# Mutating an antibody Fv against a Tateyamaria META domain

A surface that mixes opposite charges with exposed hydrophobic groups poses an awkward problem: a binder has to cover the greasy parts without stranding charges away from water. Here that surface belonged to a META domain-containing protein from Tateyamaria, and the sequence may represent just one domain.

Target: MIRSAAALLIGCGTLCQADGAATSWQLIELSGTAFSASATLTIGEDGQITGRAPCNRYAARLLNGGTAFEVGPIMATKMACPDLVAETVFFDILAEVANSETRDGFLILHAATGAEMVFKPAE

Starting Fv: VH: QVQLQESGGGLVNLGGSMTLSCVASGFTDDNPNMSWVRQTPEKTLELVAAIMLALDEPYYPDTLKGRVTISRDNAKKTLYLQMSSLNFEDTALYYCAREGPNGIGLEYWGQGTTVTVSS VL: DIELTQSPPSLPVSLGDQVSISCRSSQSPRSRRRSRFLHWYLQKPGQSPKLVIYKVSNRASGVPDRFSGSGSGTDFTLKISRVAAEDLGLYFCSQDFSFPPTFGSGTKLEIK

Structure prediction before any mutation:
């Protein structure tokens, strides 16, 4: 691989990405159910997670204790909107994530509770 | 050696304005989340403002919105807090604080700078 | 915002005592992993706060092993097995599991 060190800690196996580019994802399914609101997730090369949740922009740090994918405290803007319940569920499951995989071009985040978050590449 | 140093406090009249500064030194990372936290005379700790670099938007408590502004000069490694329309409840010791590298709360604190609002 | 209530507000002790300080949050996070972002600070007289315990039970660098933390859900405890003079001061819990971060009401550990 010409590069890859910074960009591809989360499943380069079936999805290869441009060197140095942050990977952006859009949530399509949460706990087996299609996600009816809008949520995105971008993982930066420094381990910073950012995105737009249904009502708010958010950020967290990907904790790197030498183990699986672990999300630190989530910071968010404080706007209310009709999708706030969906946003609460999104943050609750994101905070539970313990590992990740990439399969068939999708990013799958696995919560310790067994819940799953399925993302497609963002356009 | 890492260090945060606040300055700019002092006596200010009711309704007045002031700007606090916090100079950071010895840190090696580029994108710290940093905060201003104040301690009231009753010793209560309150978040006053936070800079959330990844969100490109500051946070303010609702009770302070409209009269405080947090900003940063990256070249000088300095965090600022501008306050206006000061009232007696703003009398406090103001700390600059930042998270540690692994997101374990506010690991680094300065010595604080005191703001006293008088009539 | 999450309110953190500490008890007792003042705790008079003799050196060598074992003590416990309680911190209770106004809301439970829905997940066990989210509640792990609960921290404890000690502010000695004339000093800024310093981290003592992070993520419920982990001692910060340089903190003696007589300090321990525990808890989950809404109830958290800091214990000091043998209080030394350098342990006196004001203790705060702080939560980082529901933005914005907030601080507990405080517990003053002081000599009887």
């Amino acid at each position: 691989m010409i590069r890859s060190a910074a960009a591809l800690l989360i499943g380069c196996g079936t999805l290869c990405q441009a060197d140095g580019a942050a990977t952006s994802w859009q949530l399509i399914e949460l706990s087996g159910t299609a996600f009816s609101a809008s949520a995105t997730l971008t993982i930066g090369e420094d381990g910073q997670i950012t995105g737009r949740a249904p009502c708010n922009r958010y950020a967290a740090r990907l904790l790197n204790g030498g183990t699986a994918f672990e999300v630190g405290p989530i910071m968010a803007t404080k706007m209310a909107c009709p999708d706030l319940v969906a946003e609460t569920v999104f943050f609750d499951i994101l905070a539970e994530v313990a590992n990740s995989e990439t399969r068939d071009g999708f990013l799958i985040l696995h919560a310790a509770t067994g819940a799953e978050m399925v993302f497609k590449p963002a356009e | 050696q890492v260090q945060l140093q606040e300055s700019g406090g002092g006596l200010v009249n009711l309704g007045g304005s002031m700007t606090l500064s916090c100079v950071a030194s010895g840190f090696t990372d580029d994108n710290p989340n940093m905060s201003w936290v104040r301690q009231t005379p009753e010793k209560t700790l309150e978040l006053v403002a936070a800079i959330m670099l990844a969100l490109d938007e500051p946070y303010y408590p609702d009770t302070l919105k409209g009269r405080v502004t947090i900003s940063r000069d990256n070249a000088k490694k300095t965090l600022y807090l501008q306050m206006s329309s000061l009232n007696f409840e703003d009398t406090a010791l103001y700390y600059c604080a930042r998270e540690g590298p692994n997101g374990i709360g506010l690991e680094y604190w300065g010595q604080g700078t005191t703001v006293t609002v008088s009539s | 915002d999450i309110e953190l209530t500490q008890s007792p507000p003042s705790l008079p002790v003799s050196l060598g005592d074992q003590v416990s300080i309680s911190c209770r949050s106004s809301q439970s996070p829905r997940s066990r992993r989210r509640s792990r972002f609960l921290h404890w600070y000690l502010q000695k007289p004339g000093q800024s706060p310093k981290l003592v315990i992070y993520k419920v039970s982990n001692r910060a660098s340089g903190v003696p092993d007589r300090f321990s933390g525990s808890g989950s859900g809404t109830d958290f405890t800091l214990k000091i097995s043998r209080v030394a003079a350098e342990d006196l001061g004001l203790y705060f819990c702080s939560q980082d599991f529901s933005f914005p971060p907030t601080f507990g009401s405080g517990t003053k550990l002081e000599i009887k």

Numbering runs sequentially along each chain, with binder residues labelled heavy or light. All complexes were modelled, so both structures and binding outcomes are predictions rather than measurements.

## Heavy E99I

All told, the heavy E99I variant was predicted to bind more weakly than the start. In CDR-H3, the glutamate had formed a salt bridge with target R61, whereas isoleucine found no steady partner. Putting a hydrocarbon beside that charge probably explained the loss.

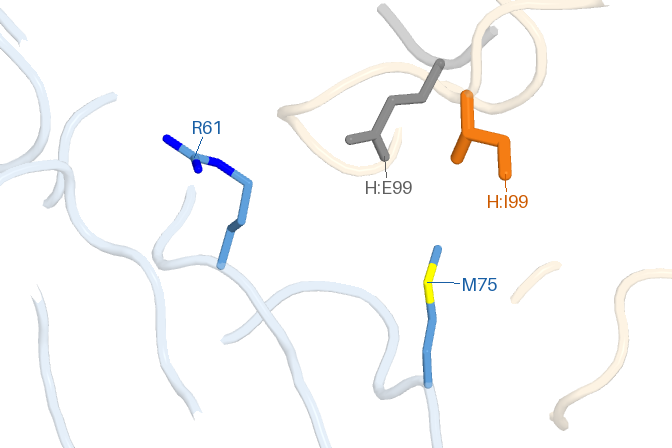
Heavy E99I near target R61 and M75, with the old side chain gray, the new one orange and target residues blue. Throughout, dashed lines are the polar contacts of just the one model drawn; the text counts only contacts that most of the models share.

## Heavy L55F, light R30L and light R36N

Compared with the current lead, still the starting Fv, this design showed a large loss of predicted affinity. Heavy F55 in CDR-H2 still covered target strand residues R57, Y58 and A59, but lacked leucine's backbone hydrogen bond to R57. In CDR-L1, the mutations removed salt bridges from light R30 to target D92 and from light R36 to target E70. Light R34 also lost its bridge to target D92. No single mutation could be blamed.

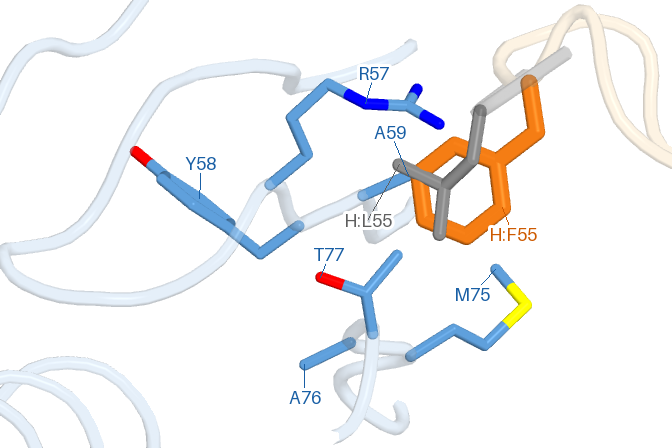
Heavy L55F near target R57, Y58 and A59.

## Heavy N31R, heavy Y59T and light F37Y

With these mutations in place, the modelled binder plausibly bound worse. Heavy R31 in CDR-H1 gained a salt bridge to target D46, while heavy T59 only grazed target K78, which tyrosine had rested against. Light Y37 hydrogen-bonded to target E70 and the V71 backbone but gave up phenylalanine's contact with L63. The new polar bonds may not have repaid the lost packing.

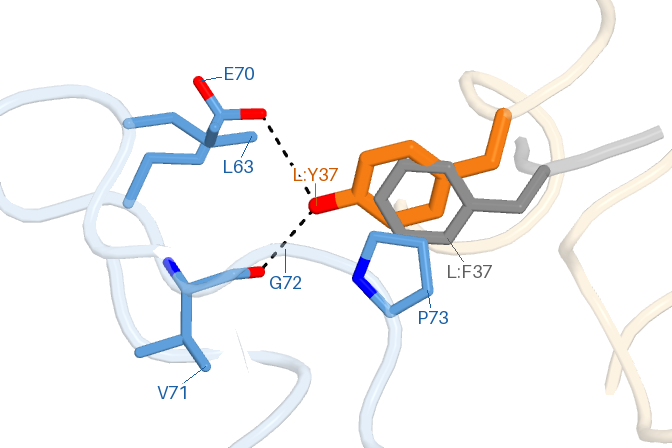
Light F37Y beside target L63, E70, V71, G72 and P73.

## Heavy M52F

Overall, heavy M52F was predicted to bind about as well as the current lead and was not kept. Either side chain lay against target loop residue M75, a natural hydrophobic partner. Nearby, heavy D56 gained a salt bridge to target R57 while heavy L55 lost its backbone hydrogen bond there, changes that may have offset each other.

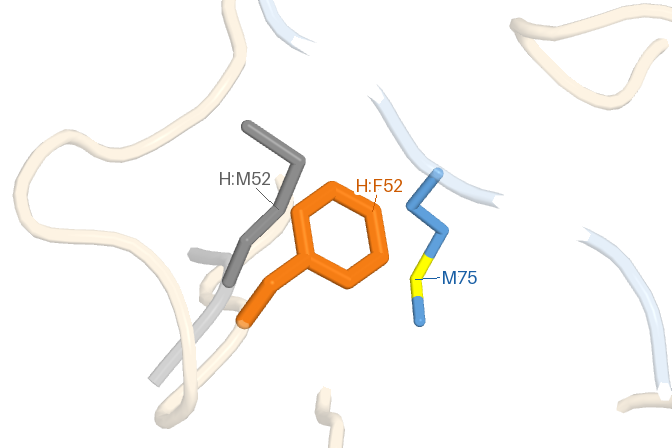
Heavy M52F beside target M75.

## Light F37S

Relative to the current lead, light F37S suffered a large drop in predicted affinity. This CDR-L1 phenylalanine had covered target L63, G72 and P73, and with serine no reliable pose emerged. A small hydroxyl side chain cannot replace a broad nonpolar face, so the ring was probably an anchor.

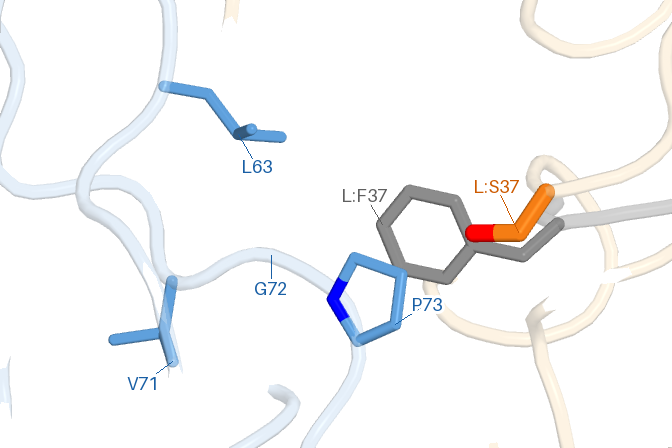
Light F37S beside target L63, V71, G72 and P73.

## Light R36S

With light R36S in place, predicted binding was much the same, and the mutation was not retained. Arginine had paired with target E70 and hydrogen-bonded to the V71 backbone; serine held no lasting contact. Such bonds can earn little when water competes for the same groups.

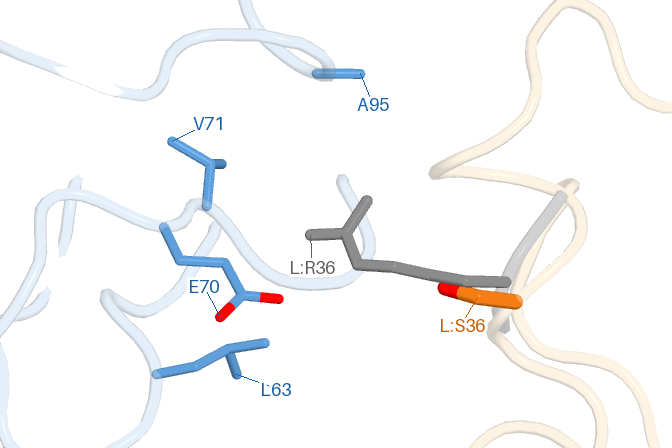
Light R36S near target L63, E70, V71 and A95.

## Heavy D56E, heavy E57R and heavy G103Y

Taken together, these mutations weakened predicted binding. Heavy position 56 remained marginal to the interface, and Y103 in CDR-H3 gained packing against target R61. Heavy E57R exchanged a salt bridge with target R57 for contact with T77. Placing like charges together was a plausible cause, though this design did not isolate it.

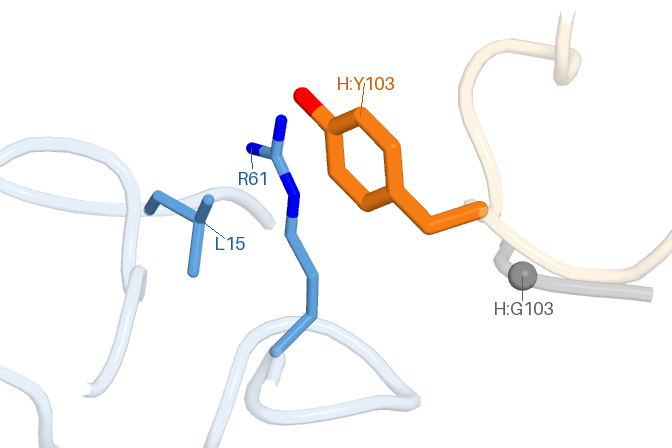
Heavy G103Y near target L15 and R61.

## Heavy M52I

Against the current lead, heavy M52I showed a gain in predicted affinity and was carried forward. Isoleucine met target M75 just as methionine and phenylalanine had, so the contacts alone did not explain the gain. Its compact, branched shape may have fitted better than a flexible chain or flat ring.

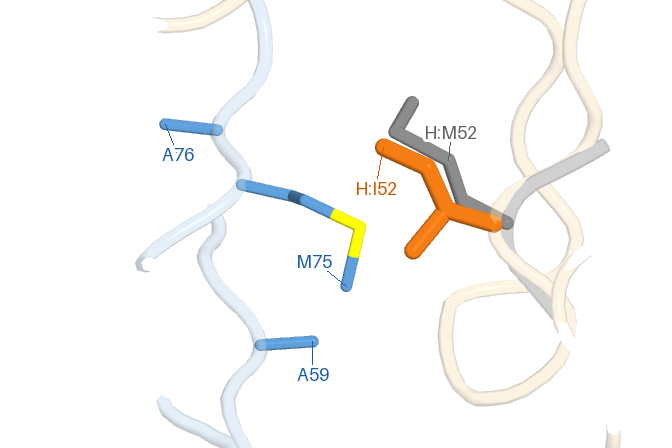
Heavy M52I near target A59, M75 and A76.

## Heavy E57R

With heavy E57R alone added to the current lead, the model indicated weaker binding. Contact with target T77 survived, but the salt bridge to target R57 vanished. Neighbouring contacts shifted too, and heavy L55 lost its backbone hydrogen bond. Both designs with this reversal fared worse, suggesting that the target's arginine preferred an acidic partner.

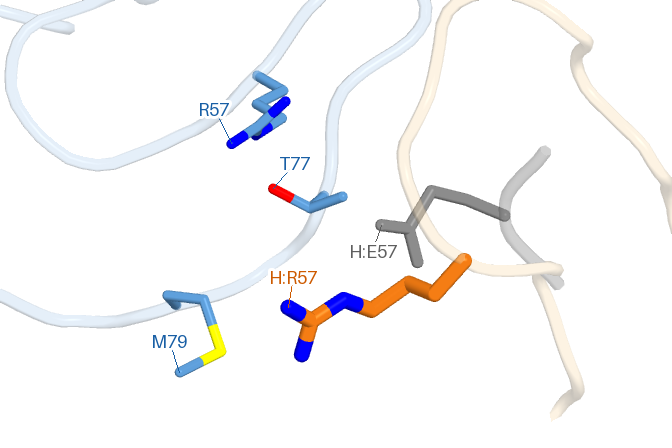
Heavy E57R near target R57, T77 and M79.

## Heavy P58S, heavy P101E and light P29S

Altogether, this variant was predicted to bind more strongly and became the current lead. Neither heavy position held a steady target contact before or after. In CDR-L1, light S29 hydrogen-bonded to target helix residue D92, which proline's side chain could not do. Light S31 also settled against D92, and light R33 replaced light K55 as a salt-bridge partner of target E70.

The bridge from heavy E99 to target R61 disappeared, so it was evidently dispensable in this setting. Removing prolines may have let the loops resettle, but the credit belonged to the combination.

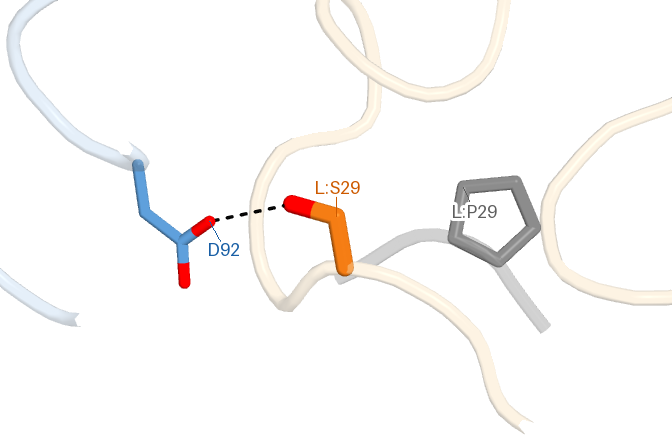
Light P29S beside target D92.

## Heavy N33I

Compared with the current lead, heavy N33I showed a steep fall in predicted affinity. The CDR-H1 asparagine had rested against target M75, and isoleucine lost that contact despite being more hydrophobic. Light S29 and S31 also let go of target D92, although light R30 regained its bridge there. Branching near the backbone may have disturbed the fit.

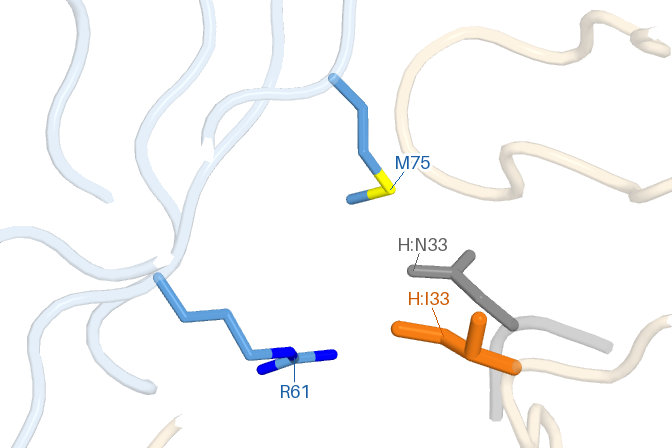
Heavy N33I near target R61 and M75.

## Heavy D30S

With heavy D30S in place, the binder plausibly bound the same in the model, and the current lead stood. Neither residue at this CDR-H1 position engaged the target steadily, which probably made the lost charge unimportant.

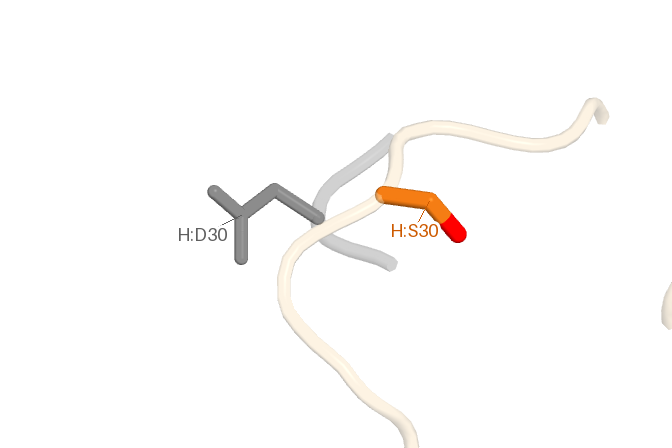
Heavy D30S, with no target residue close enough to draw.

## Light R32P

On balance, light R32P was predicted to bind no differently and was not adopted. Arginine had hydrogen-bonded through its backbone to target E96, while proline, which has no backbone NH, merely brushed it. Neighbouring CDR-L1 contacts with E96 may have sufficed.

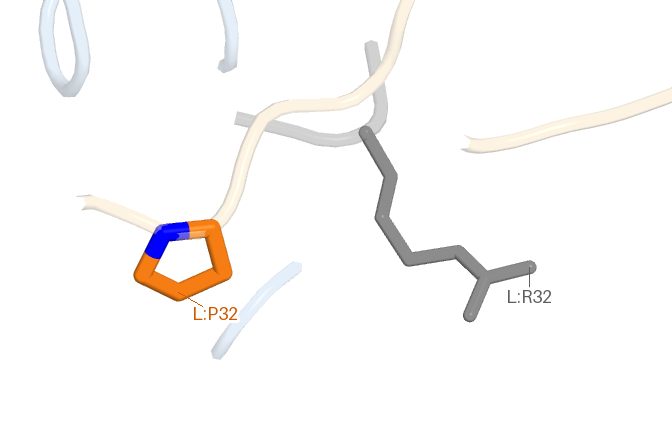
Light R32P, with the old binder laid onto the new pose and no target residue close enough to draw.

## Light R30S

Relative to the current lead, light R30S showed essentially no change in predicted affinity and was left out. Arginine had only skimmed target V89 and D92 in this background. Serine hydrogen-bonded to D92, but that carboxylate already had partners and perhaps gained little from another.

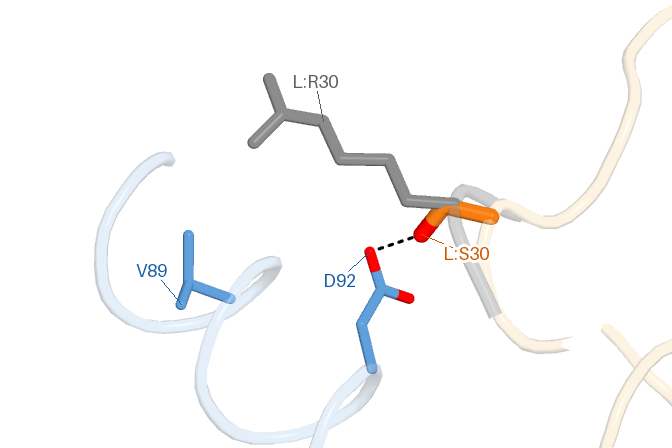
Light R30S near target V89 and D92.

## Heavy L55Q, light R34W and light P100K

With these mutations in place, the modelled binder bound far worse. Heavy L55 had spanned target T50, R57, Y58 and A59; glutamine engaged only Y58. Light R34 had bridged to target D92 and lain against A95, whereas tryptophan sat on V71 and G72. Light P100 in CDR-L3 had grazed target K78, and lysine made no steady contact. Losing both strand packing and a charge pair was probably costly, but the whole pose changed, obscuring individual effects.

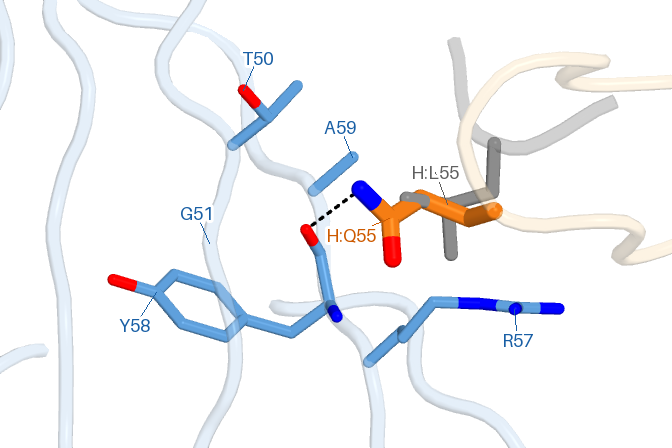
Heavy L55Q near target T50, G51, R57, Y58 and A59.

## The final design and the target's preferences

The best design combined heavy M52I, P58S and P101E with light P29S. It was predicted to bind far better than the start, with a confidently modelled interface.

Final Fv: VH: QVQLQESGGGLVNLGGSMTLSCVASGFTDDNPNMSWVRQTPEKTLELVAAIILALDESYYPDTLKGRVTISRDNAKKTLYLQMSSLNFEDTALYYCAREGENGIGLEYWGQGTTVTVSS VL: DIELTQSPPSLPVSLGDQVSISCRSSQSSRSRRRSRFLHWYLQKPGQSPKLVIYKVSNRASGVPDRFSGSGSGTDFTLKISRVAAEDLGLYFCSQDFSFPPTFGSGTKLEIK

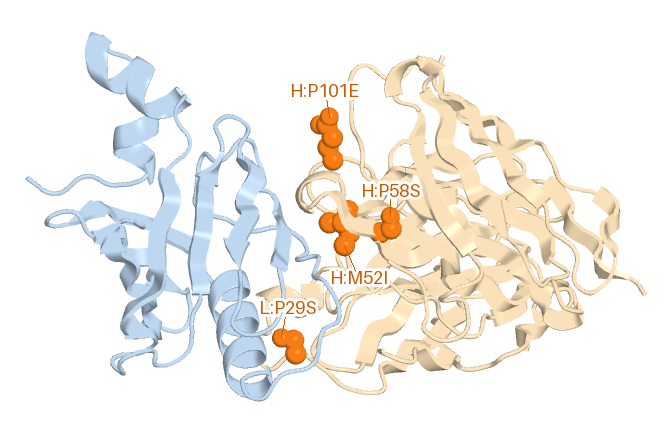
The whole final complex, with the target pale blue, the binder pale orange and side chains differing from the start as orange spheres.

The predictions favored phenylalanine at light 37 over target L63, G72 and P73. Around target M75, they favored a compact hydrophobe, isoleucine, at heavy 52 and asparagine at heavy 33, with light F99 also contributing contact. Target R57 was best served by an acid at heavy 57. Leucine at heavy 55 along the strand and tyrosine at heavy 59 against target K78 looked worth keeping, though both were changed only in combinations.

Target D92, E96 and E70 suited a CDR-L1 offering hydrogen-bond donors and positive charge, including light S29, S31, R33 and R34. The arginines at light 30, 32 and 36 were individually replaceable. The predictions argued against a small polar residue at light 37, isoleucine at heavy 33 or 99, arginine at heavy 57, and assuming that an extra polar bond would by itself improve binding.